Substitutions in a nanobody directed at RNA polymerase subunit sigma-24

The starting design was a 114-residue nanobody (VHH) modelled against RNA polymerase subunit sigma-24 from Pseudomonadota. All structures and binding effects were computed from modelled interfaces, and none was measured. Residues are numbered sequentially along each chain, without an antibody numbering scheme.

Target: MKHAQDQDTLYREAVDAFGPAMQRLARATEANAERQRDLVQDMHVAIWRSFAQFDGRCSLSTWVYRVTHNVAASHVDRETRRNRGAVTLDAIDQMPDGGSLSADLEQADALERLMAWIRRLKSPDRQIMTLYLEDLSAAEIAEITGLTPGAIATRISRLKTHLTKDFQEADNA

Starting design: QVQLVESGGGLVQAGGSLRLSCAASGSTSNIFATGWYRQAPGKQRELVAAIFSSGTTNYADSVKGRFTLSRDNAKNTVYLQMNSLKPEDTAVYYCNVEKRSNYWGQGTQVTVSS

In the starting model, binder F32 (CDR1) and F52 (CDR2) lay against a helical surface that included target L10, E13, A17, F18 and L60, while binder S54 and T56 hydrogen-bonded to target E13. In CDR3, binder E98 hydrogen-bonded to target L60 and S61, and binder N102 to target S59, S61 and E140. Framework residues Y37, Q44 and L47 met the target loop spanning G56 to S59. Each mutant was made from, and compared with, the best design so far.

1. When introduced into CDR3, N102Y was predicted to impair binding severely. The asparagine had hydrogen-bonded to target S59 and S61 and, through its backbone, to E140. Tyrosine traded these bonds for packing against the same residues and a hydrogen bond to target E143. The ring may have been too bulky for this polar site, and the starting design was retained.

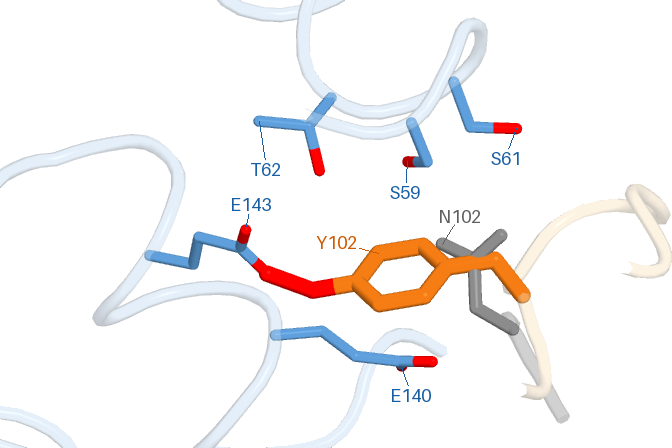
N102Y is shown beside target S59, S61, E140 and E143, with the old side chain in gray, the new one in orange and target residues in blue. The close-ups each come from a single predicted structure, whose polar contacts are dashed; the text counts only contacts that most of the models share.

2. The mutant N58D+R100L+S101F showed a large drop in predicted affinity and was set aside. It could not be placed reliably on the target. Aspartate at binder position 58 in CDR2 would have brought a negative charge near target D6, and the CDR3 substitutions put hydrophobic groups by an acidic region. Any of these could have contributed.

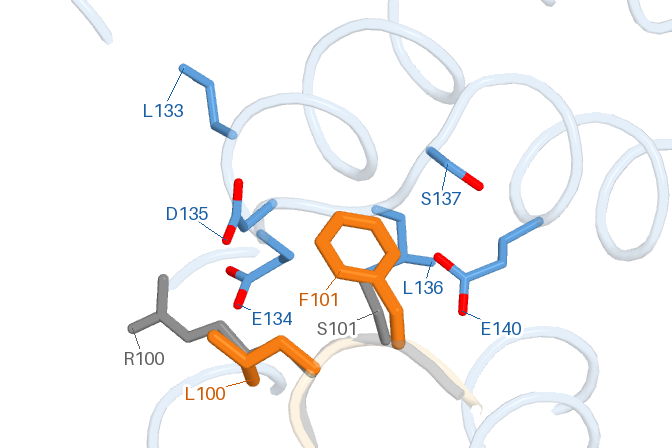
R100L+S101F is overlaid on the earlier pose, near target E134, D135, L136 and E140.

3. For the binder carrying N58V, predicted association was favored over the starting design. The asparagine had only grazed target D6 and L10, whereas valine packed against L10. A small hydrophobic side chain probably suited the leucine better than a polar amide did. This mutant became the best design so far.

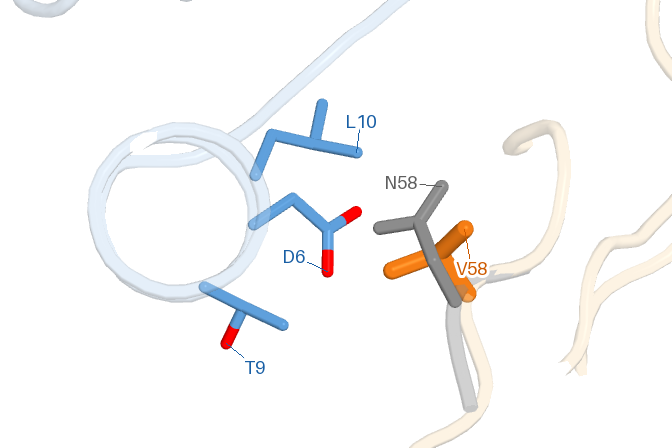
N58V is shown with target D6, T9 and L10.

4. Introducing T56S+N102A improved predicted binding, and both substitutions were carried forward. In CDR2, S56 lacked the threonine's hydrogen bond to target E13. In CDR3, A102 gave up the asparagine's bonds but made a backbone hydrogen bond to target S61, while binder L47 shifted its backbone bond from target G56 to D55. A smaller residue at 102 may have let the loop settle closer, although neither substitution was tested alone.

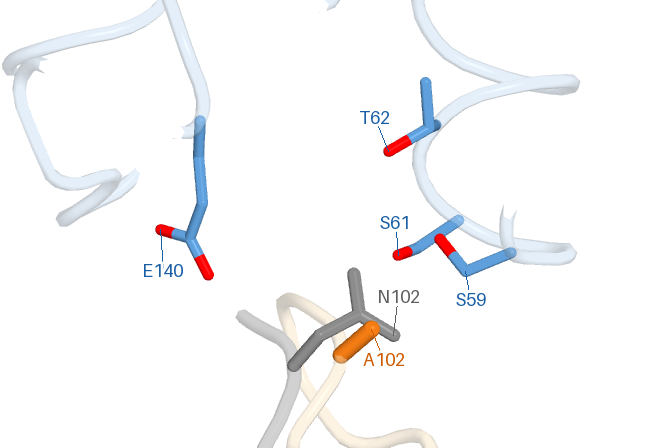
N102A is shown with target S59, S61, T62 and E140.

5. Predicted affinity was about level after F32V in CDR1, and the substitution was not adopted. Phenylalanine had packed against target A17 and F18, but valine reached only A17. Binder R100 also lost a salt bridge it had by then formed with target D135. The tolerance of these losses suggested that the aromatic ring was not essential.

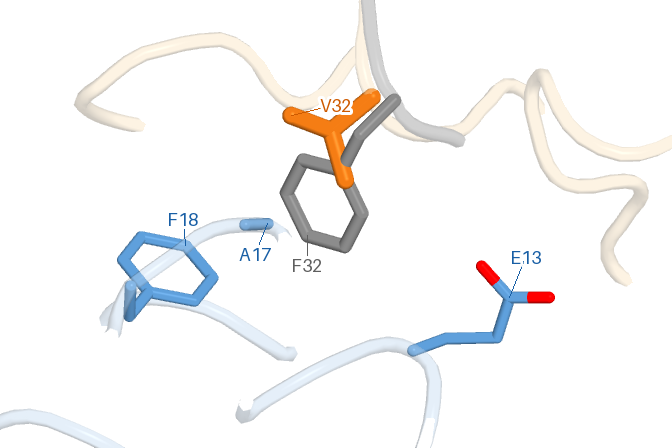
F32V is shown with target E13, A17 and F18.

6. With Y59W+S101Y+A102G, modelled association was favored over the best design so far, and all three substitutions were kept. Binder S101 had contacted target E140; Y101 packed against L136, E140 and I144 and hydrogen-bonded to E143. Tyrosine plausibly suited this mixed surface, offering a ring to the hydrophobic residues and a hydroxyl to the carboxylate. Binder G102 preserved the backbone bond to target S61, and W59 in CDR2 gained one to target D6. This mutant alone could not apportion the gain.

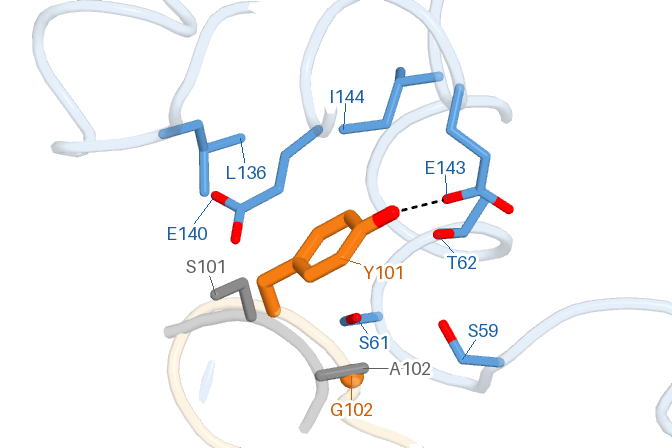
S101Y+A102G is shown with target S61, L136, E140, E143 and I144.

7. When placed in CDR2, F52K+S56H was predicted to impair binding greatly, and it was rejected. No dependable pose emerged. Binder F52 had packed against target T9, E13 and L60, whereas S56 made little contact. Loss of the ring was a plausible cause, despite lysine's potential to pair with target E13, but the larger histidine may also have interfered.

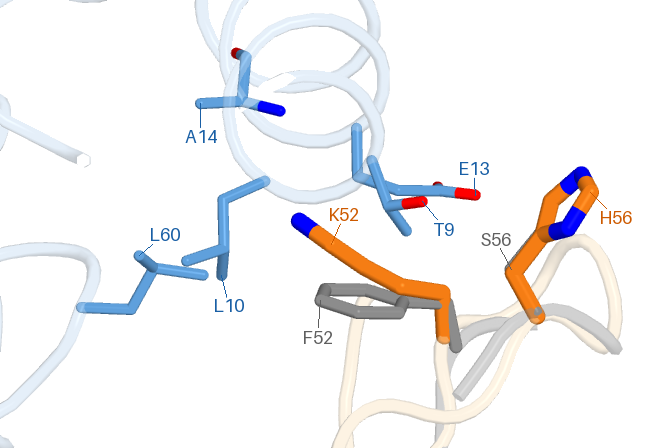
F52K+S56H is overlaid on the earlier pose, near target T9, L10, E13 and L60.

8. Computed affinity fell sharply for V58Y+Y101S+G102N, which was discarded. Binder Y58 contacted target D6 and L10 but not T9, and neighboring W59 lost its backbone bond to D6. Binder S101 kept only the packing on target L136. Binder N102 recovered its original hydrogen bonds to target S59, S61 and E140, but these evidently did not offset the other changes.

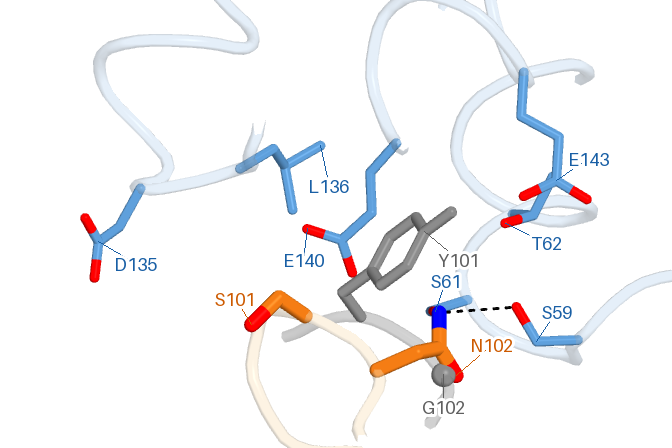
Y101S+G102N is shown with target S59, S61, L136, E140 and E143.

9. For the binder carrying the reversion W59Y, predicted association was on par with the best design so far, and W59 stayed. Tyrosine lost the backbone bond to target D6 and only brushed M1 and D6. Tryptophan therefore appeared to add little, which pointed to S101Y, A102G or both as the source of the gain in mutant 6.

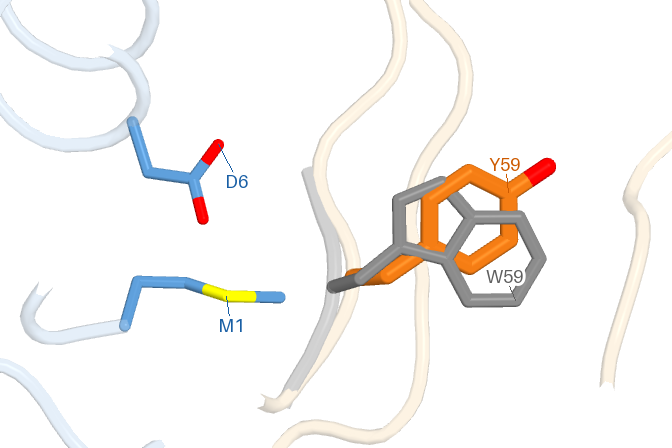
W59Y is shown with target M1 and D6.

10. Introducing F32L+F52H+Y103F greatly weakened predicted binding, so it was not pursued. The model gave no trustworthy placement. Binder F32 and F52 had both packed against target L60, while Y103 in CDR3 scarcely met E140. Since position 32 had tolerated valine, the more polar histidine at 52 was the likelier cause, although it was not isolated.

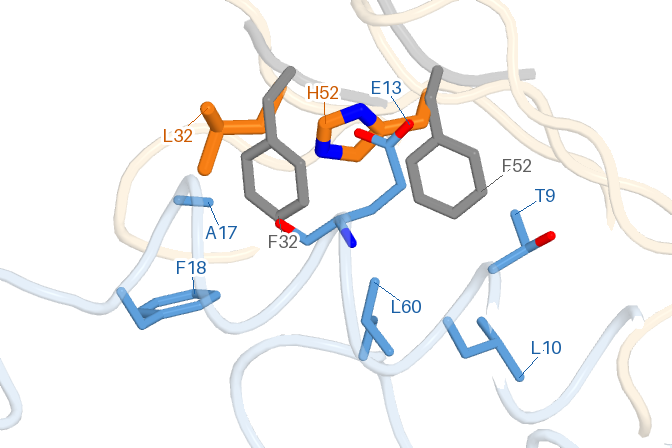
F52H+F32L is overlaid on the earlier pose, near target E13, A17, F18 and L60.

11. R100K in CDR3 left predicted affinity essentially unchanged, and arginine was retained. Lysine kept the backbone hydrogen bond to target Y65 but lost the packing on D135 and L136 and the salt bridge to D135. Those side-chain contacts thus seemed dispensable, at least when another long, basic residue occupied the position.

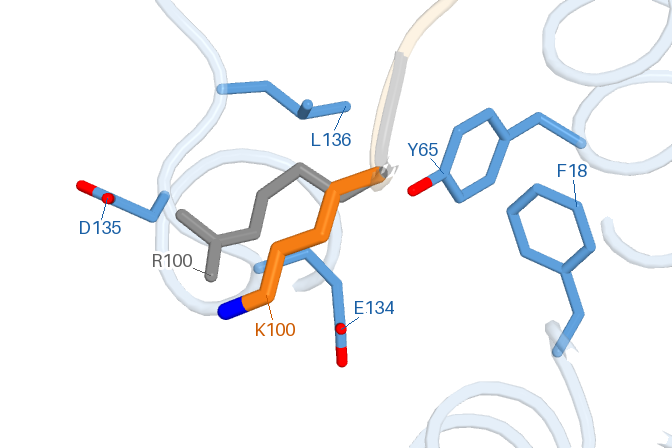
R100K is shown with target Y65, D135 and L136.

12. With S54K+E98Q+Y103R, modelled association was disfavored relative to the best design so far, and the mutant was dropped. Binder K54 exchanged the serine's hydrogen bond to target E13 for a salt bridge to D16. Binder Q98 still bonded to target S61 but lost the bond to the L60 backbone, perhaps because an amide accepts hydrogen bonds less well than a carboxylate. Binder R103, like the tyrosine, hardly reached target E140. The new salt bridge apparently did not compensate for the rest.

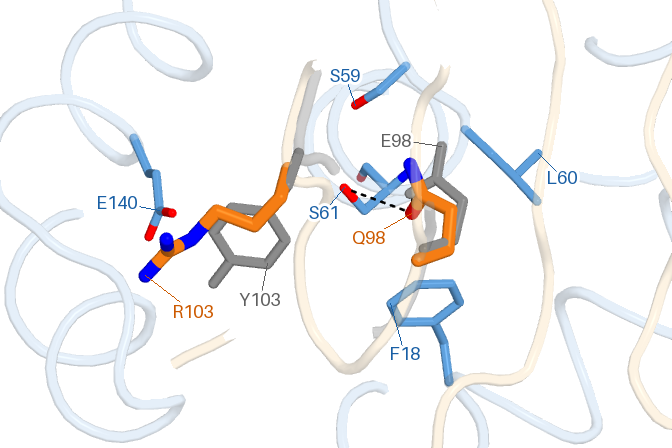
E98Q+Y103R is shown with target S59, L60, S61 and E140.

13. On its own, R100G was predicted to impair binding severely and was rejected. No reliable pose was found. Glycine removed the side chain that had met target D135 and L136, but lysine had lost those contacts without penalty. More plausibly, glycine made CDR3 too flexible to hold its backbone against target Y65, or removed a useful positive charge near an acidic surface.

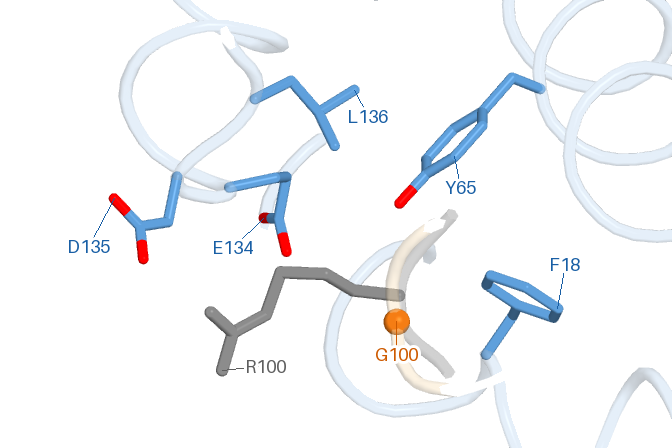
R100G is overlaid on the earlier pose, near target Y65, E134, D135 and L136.

14. Predicted affinity declined for Y101N+Y103G, and neither substitution was kept. Binder N101 lost the tyrosine's contacts with target L136, E140, E143 and I144 and only skimmed D135. Binder G103 made no stable contact, and R100 lost its salt bridge. The missing ring at 101 was the most direct explanation, although glycine at 103 may also have loosened the loop.

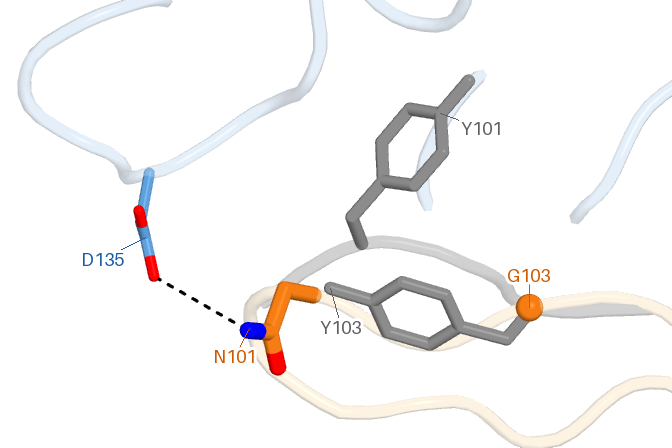
Y101N+Y103G is shown near target D135, with the previous binder overlaid on the new pose.

15. For the binder carrying S54R+E98L+R100K, predicted association was strongly disfavored, and the best design so far stood. The pose was unresolved. Because R100K alone had been neutral, suspicion fell on the other substitutions. Leucine at 98 could not reproduce the glutamate's hydrogen bonds to target L60 and S61, and arginine at 54 was much larger than the serine that had bonded to target E13.

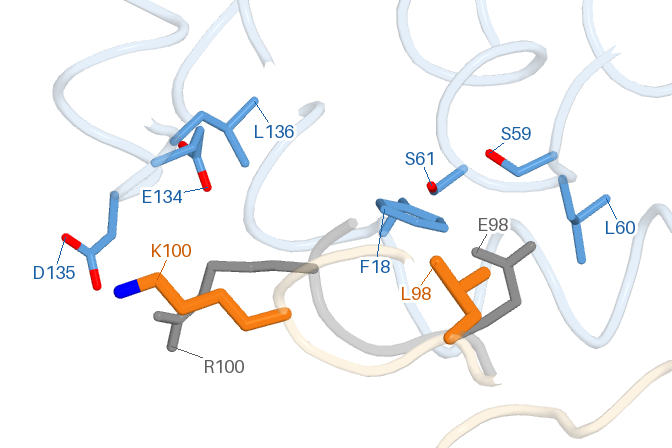
R100K+E98L is overlaid on the earlier pose, near target L60, S61, D135 and L136.

16. Introducing F52H+E98M+R100N caused a large loss of predicted binding, and the mutant was discarded. It yielded no credible pose. The substitutions altered the ring lying on target L60, removed the carboxylate bonded to target S61 and took away the positive charge beside target D135. Their effects could not be separated.

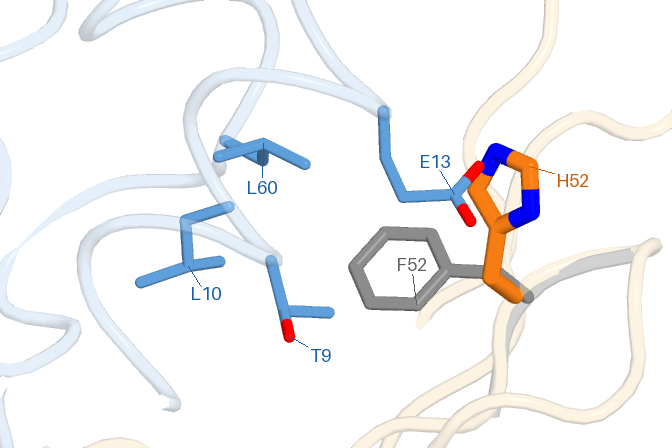
F52H is overlaid on the earlier pose, near target T9, L10, E13 and L60.

17. Computed affinity was lower after the double reversion V58N+Y101S, which was not adopted. Binder N58 packed against target L10 but lacked the valine's contacts with D6 and T9. Binder S101 hydrogen-bonded to target E140 but no longer engaged L136, E143 or I144. The result agreed with the earlier gain from N58V and so did not isolate the contribution of Y101.

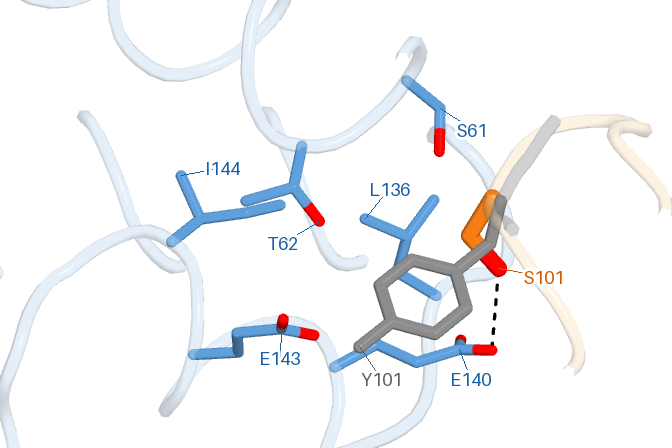
Y101S is shown with target L136, E140, E143 and I144.

18. With F52S+K99L, modelled association was strongly disfavored relative to the best design so far, which was retained. The binder could not be positioned with confidence. Serine was probably too small to replace the phenylalanine's packing on target T9, E13 and L60. Binder K99 in CDR3 had only slight contact with target F18, although an effect of leucine on the loop could not be excluded.

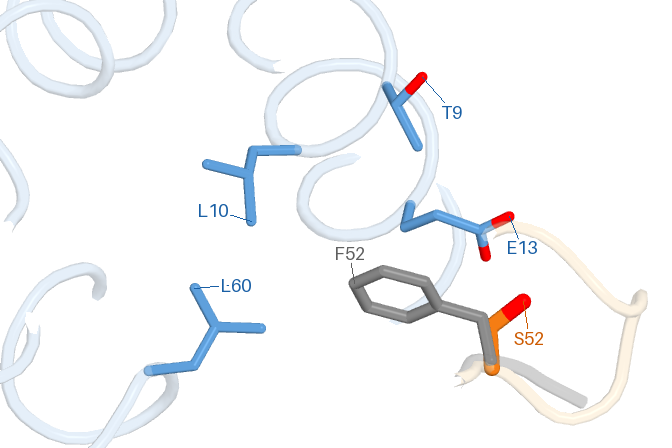
F52S is overlaid on the earlier pose, near target T9, L10, E13 and L60.

The best design overall was mutant 6, which differed from the start by T56S+N58V+Y59W+S101Y+N102G. It was predicted to bind far better than the starting design, and its interface was modelled with confidence.

Final design: QVQLVESGGGLVQAGGSLRLSCAASGSTSNIFATGWYRQAPGKQRELVAAIFSSGSTVWADSVKGRFTLSRDNAKNTVYLQMNSLKPEDTAVYYCNVEKRYGYWGQGTQVTVSS

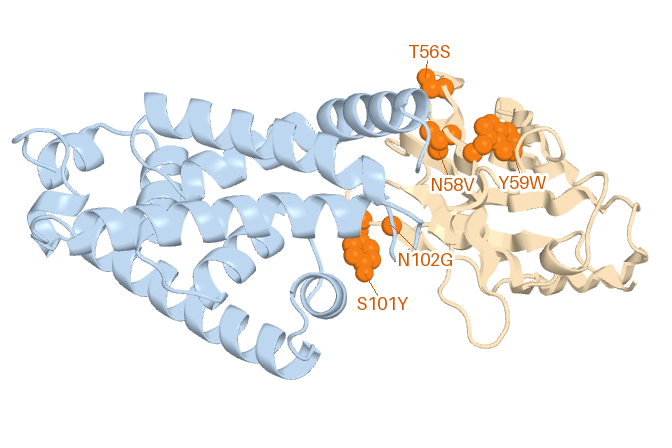
The whole final complex is shown with the target in pale blue, the binder in pale orange and the side chains that differ from the start as orange spheres.

On the target surface formed by T9, L10, E13 and L60, the predictions favored a small hydrophobic valine at binder position 58 and phenylalanine at 52. Every mutant that replaced F52 fared far worse, although each carried other substitutions. Binder S54 and E98 supplied hydrogen bonds to target E13 and to L60 and S61, respectively, and were best left in place on similarly indirect evidence.

In CDR3, the predictions favored a long, basic residue at 100, either arginine or lysine. The best design paired this with tyrosine at 101, across target L136, E140, E143 and I144, and glycine at 102, whose backbone bonded to target S61; alanine made the same bond. Positions 32 and 59 tolerated valine and tyrosine, respectively. The clearest features to avoid were glycine at 100 and a bulky tyrosine at 102, followed by polar or charged replacements at 52 and hydrophobic ones at 98.